The binder covers the face of a β-sheet, and the loops at its edge, in a serine/threonine protein kinase. This surface mixes aromatic and aliphatic side chains with charged ones.

The target sequence: MEYELIGEGRHSKVFRDGKRAIKVEKLKGVAQKEARWLRILNKHGIGPKLLEVGKNYVVYEFVEGEYFEDILREGKLTWELLEKCLRKAFLMDKLGINKEEFHRPLKHIIVKKGKPRLIDFERCKEGKPKNLSQFISFLLKGKVNEEMKRALREYKREVNEKNFQKVLSLLKLHDIAKG

The starting binder, a helical miniprotein of 74 residues: DEAERAQKTKAFFLEDPELYKSLSPRAKMAFIGYLLKAIANGLFSEEDRKELAKRLGKEFEEAEKAYKEEKAKQ

Predicted starting complex, target first:
């Protein structure tokens, strides 16, 4: 009796069936596209585990937790949690896969016991790295100073740990998280 | 609004019969299970329930019977 509507869009409905989520996709090819991205990303520990795909639906692990929106609204964002979120964006940038939703992450990150999980991958596409920069822009409400802009440009030129750490160190100068 | 959300969800599937037909038994059950819960919560009129039974047929009828049996165990 855990059938409930847990998400919806113009062309989709998401139902919970116990420990599974079932996403019905009205538009042709969208279910297959999301499943393709999930198969790739699951190999790197990203996204809910893909369980089944059909013509107009995808079945995957139901991800329990709080939305990032609620974490922010309730003042619960810690630097430990934020760094984990940023590392998800960094990993996707290393893979050459843009989520295309990191500029509005509120309902695309779910947190449980301090561990973030990304969801919703139907908008993913290959391209130059945009995940971290989109997320930084969101976190700083579009007010990105020149030092951060330079760090992000270097990061995009060479997506690696050194350049990621520089962006993170500059971000920590802002009062946007606790701890 | 729960009632509006229920009507939109009904329409999403019923306005496109080929979509509904394309679903696995599990996916159909998720939709039907949602409808049955909405009916139990008073979000659909008796006329709506009759339309659902007519449009969804045996799958809805069998699910409704199972739903009532499950509720009786509580």
């Amino acid at each position: 009796m855990e059938y409930e509507l847990i998400g919806e869009g113009r062309h989709s409905k998401v139902f919970r069936d116990g420990k599974r989520a079932i996403k019905v996709e009205k538009l042709k090819g969208v279910a297959q596209k999301e499943a393709r991205w999930l198969r790739i990303l699951n190999k790197h520990g990203i996204g809910p585990k893909l369980l089944e795909v059909g013509k107009n639906y995808v079945v995957y692990e139901f991800v329990e937790g709080e939305y990032f929106e609620d974490i922010l609204r309730e003042g619960k964002l810690t630097w430990e949690l934020l760094e984990k979120c940023l590392r998800k964006a960094f990993l996707m940038d290393k893979l050459g896969i843009n989520k295309e939703e990191f500029h509005r992450p509120l309902k695309h990150i779910i947190v449980k016991k301090g561990k973030p999980r990304l969801i919703d991958f139907e908008r993913c596409k290959e391209g130059k790295p945009k995940n971290l920069s989109q997320f930084i822009s969101f976190l700083l409400k579009g007010k990105v100073n020149e030092e951060m802009k330079r760090a992000l440009r270097e990061y995009k030129r060479e997506v690696n740990e050194k350049n990621f750490q520089k962006v993170l160190s500059l971000l920590k100068l802002h009062d946007i998280a606790k701890g | 609004d729960e009632a509006e959300r229920a009507q939109k969800t009904k329409a999403f599937f019923l306005e496109d019969p080929e979509l509904y037909k394309s679903l696995s038994p599990r996916a159909k059950m998720a939709f039907i299970g949602y409808l049955l819960k909405a009916i139990a919560n008073g979000l659909f009129s008796e006329e709506d329930r009759k339309e659902l039974a007519k449009r969804l047929g045996k799958e809805f009828e069998e699910a409704e019977k199972a739903y009532k049996e499950e509720k009786a165990k509580q």

All structures and binding changes here are computed, not observed. Each variant carries substitutions in the binder and is compared with the template, the best design so far.

What happens with Leu19Arg + Phe31Thr? The pair is predicted to diminish binding sharply. In the template, Leu19 in helix 2 rests on the target's Val24, Lys26 and Asn56, and Phe31 in helix 3 meets target Phe15. The variant has no reliable pose. Arginine may be repelled by that lysine, while threonine cannot replace an aromatic ring.

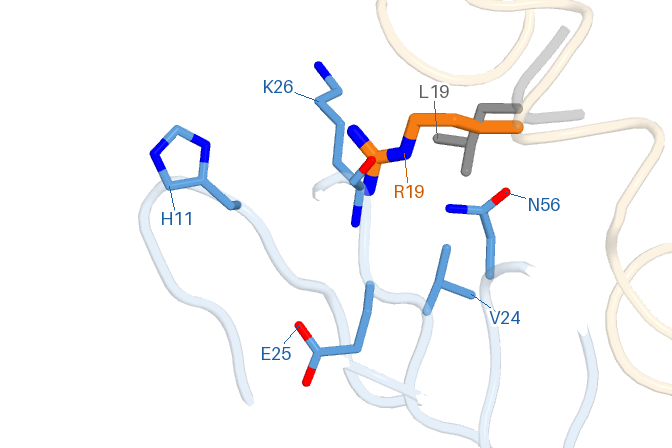
Leu19Arg, overlaid on the template's pose near target Val24, Lys26 and Asn56, with the old side chain gray, the new one orange and target residues blue. These views use one predicted model apiece and draw its polar contacts as dashes; the text follows the consensus of the predictions, so the two can differ.

How does Phe13Trp + Met29Lys fare? It is expected to be a much weaker binder. Phe13 in helix 1 normally lies against target Phe15 and Val24, and Met29 in helix 3 against target Tyr3. With no dependable pose, we can only infer that the larger ring fits badly or that lysine makes a poor partner for the tyrosine.

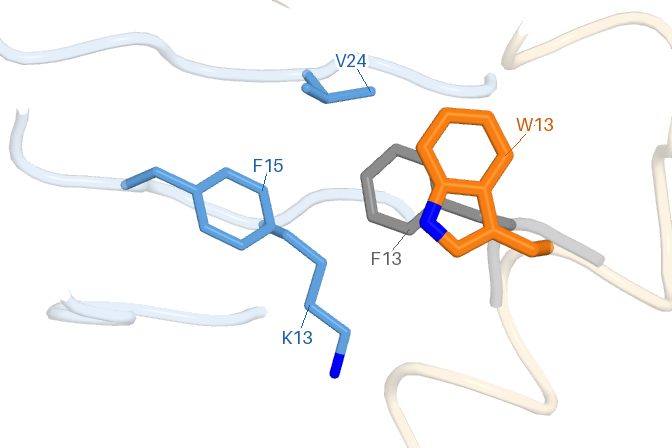
Phe13Trp beside target Lys13, Phe15 and Val24.

What about Phe12Ser + Phe13Glu, both in helix 1? This is a far poorer predicted binder, and its placement is uncertain. The template's Phe12 spans the target's His11, Ser12, Lys13 and Lys26. Trading both neighboring rings for polar groups probably removes much of the surface that is buried on binding.

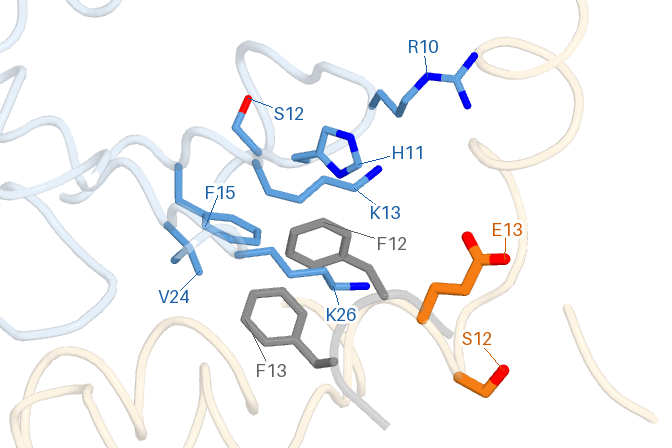
Phe12Ser + Phe13Glu, overlaid on the template's pose near target His11, Lys13, Phe15, Val24 and Lys26.

Where does Phe13Tyr + Leu23Phe lead? It is predicted to impair binding severely. Tyr13 makes no lasting target contact. At loop position 23, leucine touches target Val24 and Tyr57, whereas phenylalanine touches Val24 and Asn56. Binder Leu19 also loses Val24, suggesting that a modest gain in size can disturb neighboring packing.

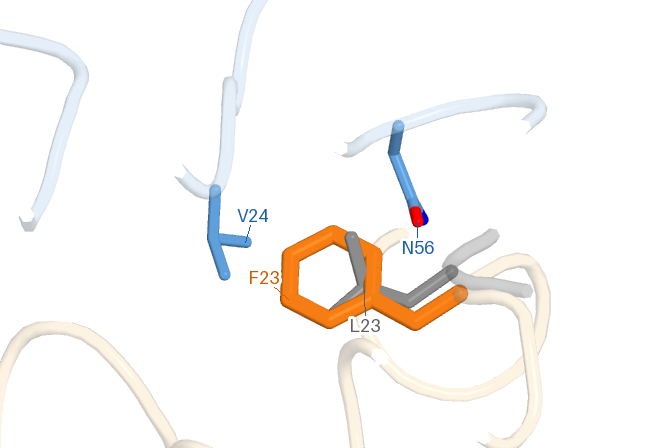
Leu23Phe near target Val24 and Asn56, with the template overlaid on the variant's pose.

What follows from Leu19His + Ser24His? Predicted binding falls steeply. His19 keeps only target Lys26, giving up Val24 and Asn56, while loop residue 24 touches target Tyr57 both before and after. Binder Phe31 also parts from target Phe15. A flat, polar imidazole may match the valine less well than leucine does.

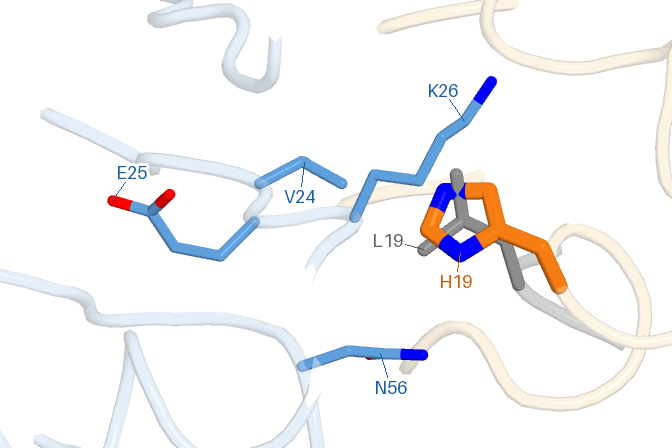
Leu19His beside target Val24, Lys26 and Asn56.

How does Ala30Met + Glu70Trp compare? A much weaker binder is expected. In helix 3, Met30 retains alanine's contacts with target Tyr3 and Phe15 and adds Asp17 and Ile22. In helix 4, Trp70 reaches target Met1 and Glu2, where glutamate had no steady partner. Yet binder Phe31 loses target Phe15, and Leu19 loses target Lys26, so the extra bulk may displace better packing.

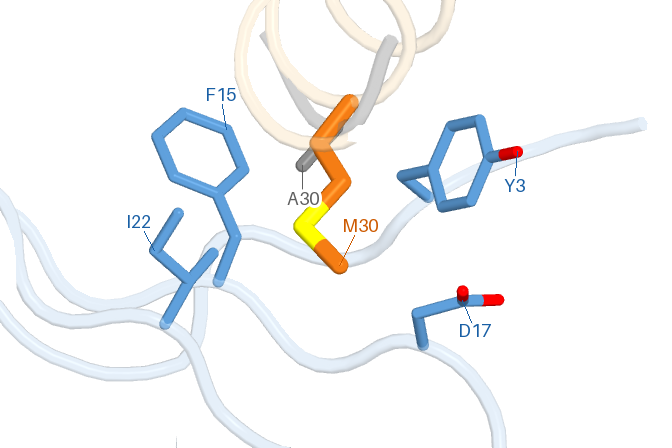
Ala30Met among target Tyr3, Phe15, Asp17 and Ile22.

And Ser22Pro + Phe31Ser? These are predicted to diminish binding greatly, leaving no trustworthy pose. The template's Ser22, in helix 2, lies against target Lys55 and hydrogen-bonds to target Asn56. Proline lacks the hydroxyl and can distort a helix, while serine at 31 removes the ring that meets target Phe15. Either could be responsible.

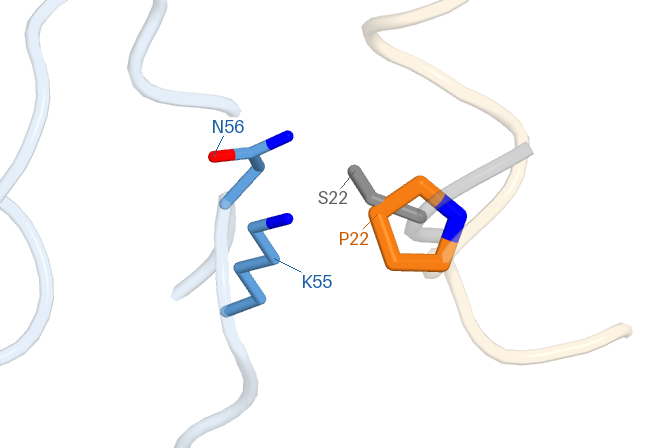
Ser22Pro next to target Lys55 and Asn56.

What is the effect of Phe12Met + Phe31Gln? The variant is a far poorer predicted binder and cannot be placed reliably. Methionine is hydrophobic, but may not cover the target's His11 loop as a flat ring does. Glutamine, meanwhile, offers a polar amide to target Phe15.

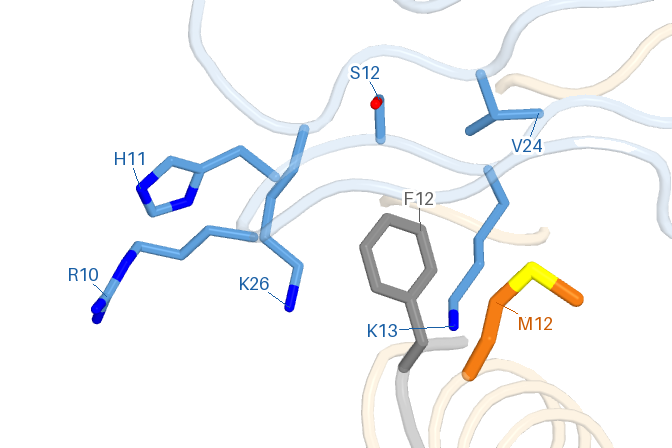
Phe12Met, overlaid on the template's pose near target His11, Ser12, Lys13 and Lys26.

What comes of Arg26Ala + Ala27Tyr in helix 3? They are predicted to impair binding heavily, and the pose becomes uncertain. Binder Arg26 lies along target Arg20 and Ile22 and forms a salt bridge with target Glu52. Alanine removes the like charge near Arg20, but also the bridge. Ala27 only grazes target Ile22, and there may be no room for tyrosine.

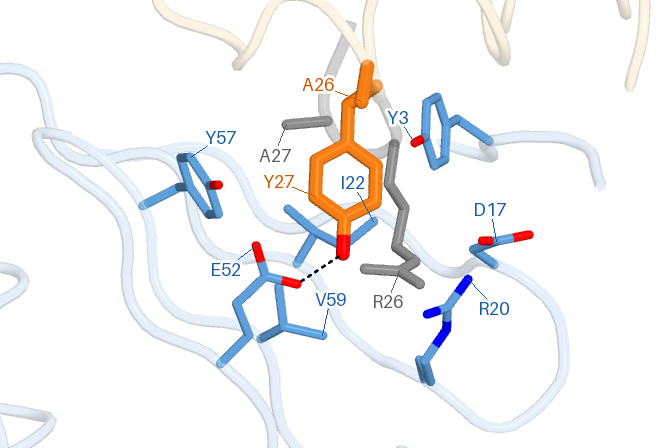
Arg26Ala + Ala27Tyr near target Asp17, Arg20, Ile22 and Glu52.

How does Arg5Leu + Tyr34Met perform? It is expected to be a weaker binder. In helix 1, leucine keeps arginine's packing against target Leu5 and Glu8 but cannot form its salt bridge to Glu8. In helix 3, methionine keeps tyrosine's contact with target Phe15 but misses target Leu5. Both losses plausibly contribute.

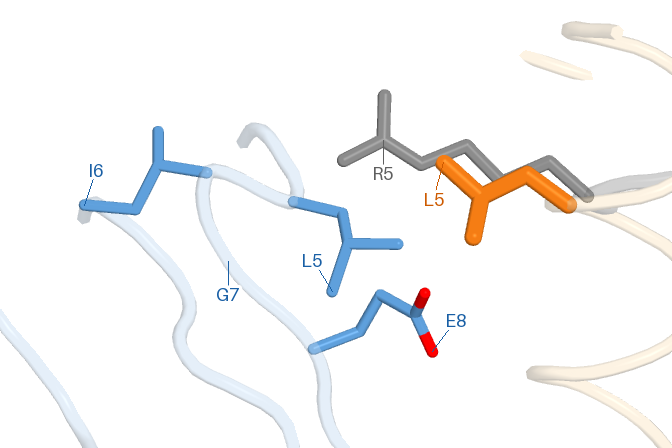
Arg5Leu beside target Leu5 and Glu8.

What does Glu15Leu + Leu19Asn do? Predicted binding drops sharply, with no convincing pose. Glu15, in helix 1, has no steady partner in this template. Asparagine at 19 is more polar than leucine and probably covers target Val24 poorly, although its share of the loss is not isolated.

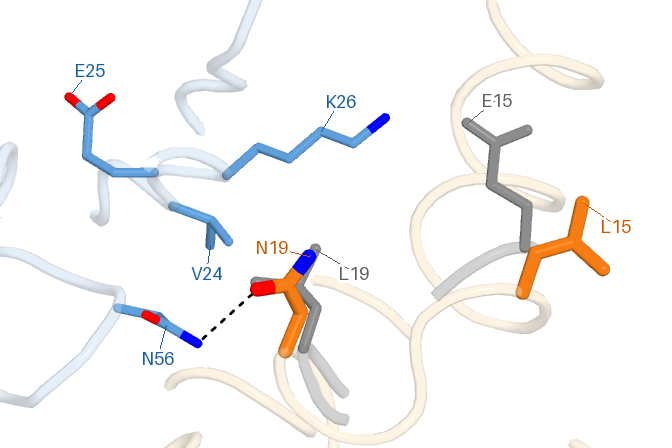
Glu15Leu + Leu19Asn near target Val24, Lys26 and Asn56.

What about Asp16Gln + Glu70Asn? This is a much poorer predicted binder, lacking a dependable pose. The template's Asp16, in a loop, only brushes target Lys26, and Glu70 has no steady contact, so the contacts explain little. Aspartate might support the loop's shape or attract the lysine from a distance.

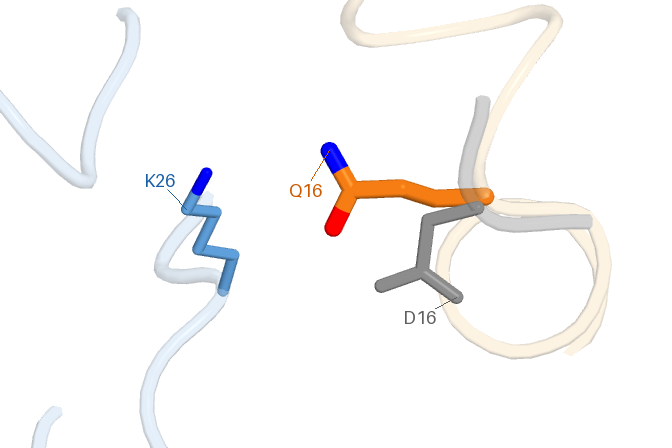
Asp16Gln near target Lys26.

How does Glu2Asp + Glu70Lys fare? The pair is predicted to boost binding. Position 2, in helix 1, has no steady target contact with either side chain, and Lys70 merely grazes target Met1. Reversing a charge near the target's acidic N-terminal stretch might help, but the contacts establish no cause. Both substitutions enter the template.

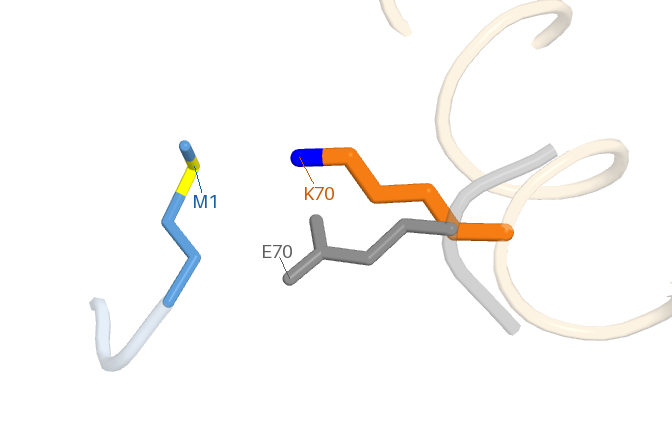
Glu70Lys near target Met1.

What happens with Thr9Phe + Ala27Trp? They are predicted to diminish binding drastically, and no reliable pose emerges. In the current template, Thr9 in helix 1 hydrogen-bonds to target Lys13, which a phenylalanine side chain cannot do. Tryptophan at 27, like tyrosine earlier, may be too large for the space beside target Ile22.

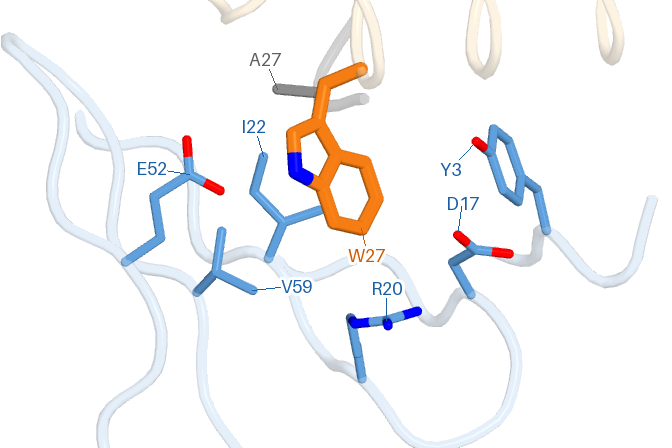
Ala27Trp near target Tyr3, Arg20 and Ile22.

Where does Lys10Met + Lys50Glu lead? Predicted binding is essentially unchanged. Neither position, in helices 1 and 4 respectively, contacts the target steadily before or after. Binder Glu15 gains a salt bridge to target Lys26, while Phe13 loses target Phe15 and Val24, and these shifts may offset each other. The template stays as it is.

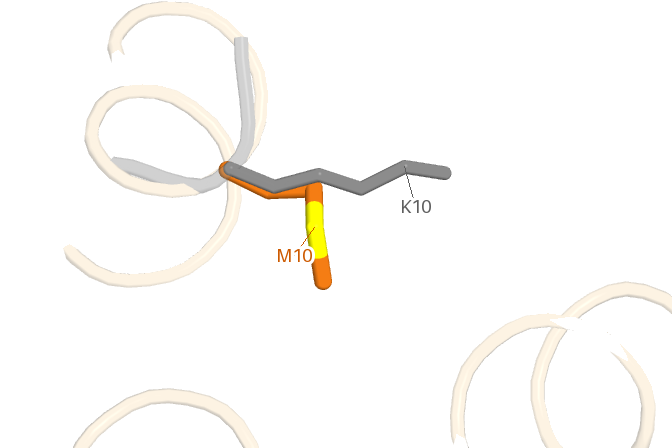
Lys10Met, with no target residue close enough to be drawn.

What is the effect of Phe12Glu + Phe31Asp? A far weaker binder is expected, with no dependable placement. Although position 12 faces target Lys13 and Lys26, its ring probably packs on their hydrocarbon stems, a role glutamate fills poorly. Aspartate at 31 would put a charge against target Phe15.

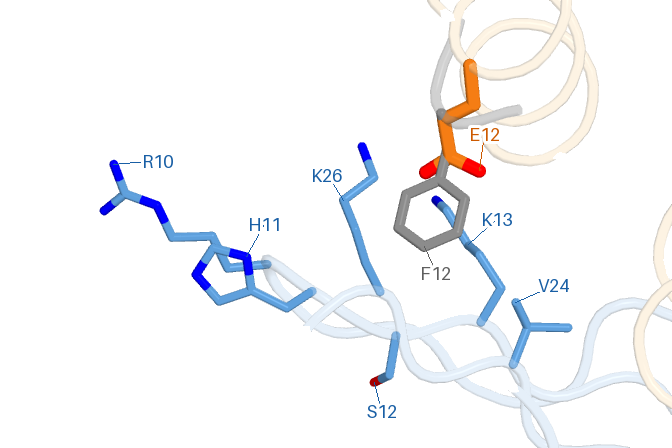
Phe12Glu, overlaid on the template's pose near target His11, Lys13 and Lys26.

How does Lys10Met + Leu43Lys compare? It is predicted to improve binding. Neither position 10 nor loop position 43 has a steady target contact, before or after. Elsewhere, binder Glu15 again bridges to target Lys26, Ala27 settles against target Ile22, and Tyr34 reaches target Glu4, though Arg26 loses Ile22 and Ala30 loses target Phe15. The benefit seems indirect, and neither substitution is tested alone. Both are kept.

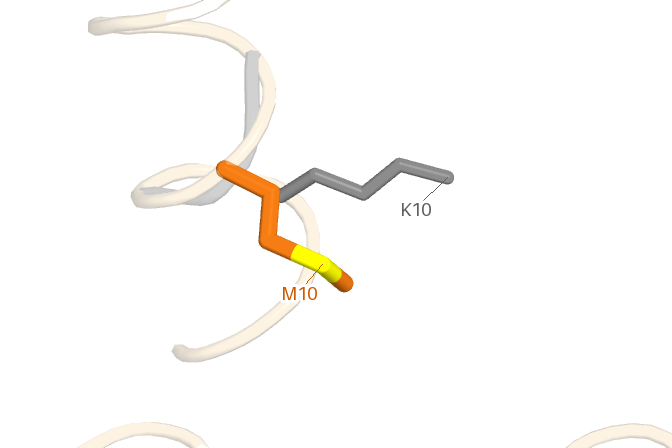
Lys10Met, drawn without target residues because none lies close enough.

The best design is therefore Glu2Asp + Lys10Met + Leu43Lys + Glu70Lys, a far better predicted binder than the starting design, with a confidently modelled interface.

Its sequence: DDAERAQKTMAFFLEDPELYKSLSPRAKMAFIGYLLKAIANGKFSEEDRKELAKRLGKEFEEAEKAYKEKKAKQ

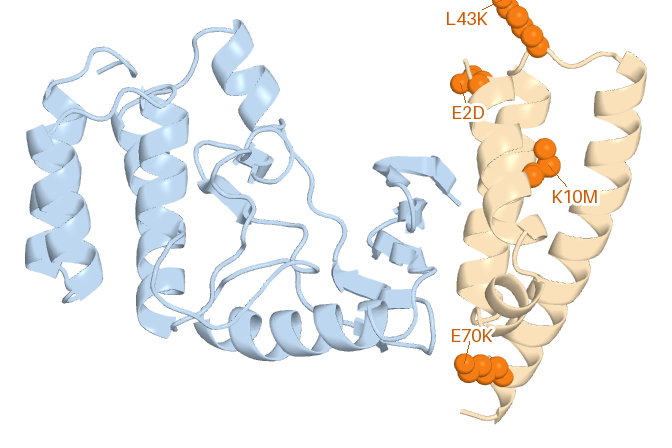
The final complex, with the target pale blue, the binder pale orange and the substituted side chains as orange spheres.

The predictions favor preserving a hydrophobic center. Binder Phe13, Phe31 and Tyr34 gather around target Phe15, Phe12 covers the His11 loop and nearby lysines, and Leu19 and Leu23 pack on target Val24. Small alanines at 27 and 30 appear to suit the space over target Ile22 and Tyr3.

Around this center, the favored design uses matched polar side chains. Binder Arg5 pairs with target Glu8, Glu15 with target Lys26, and Arg26 with a target carboxylate, initially Glu52 and finally Asp17. Binder Ser22 hydrogen-bonds to target Asn56.

Because substitutions come in pairs, the preference at any one position remains an inference. Still, the predictions argue against polar replacements at binder positions 12, 13, 19 and 31, against added bulk at 9, 13, 23, 27 and 30, and against removing Asp16. The predicted gains come from positions with little or no target contact, while the central side chains stay as they are.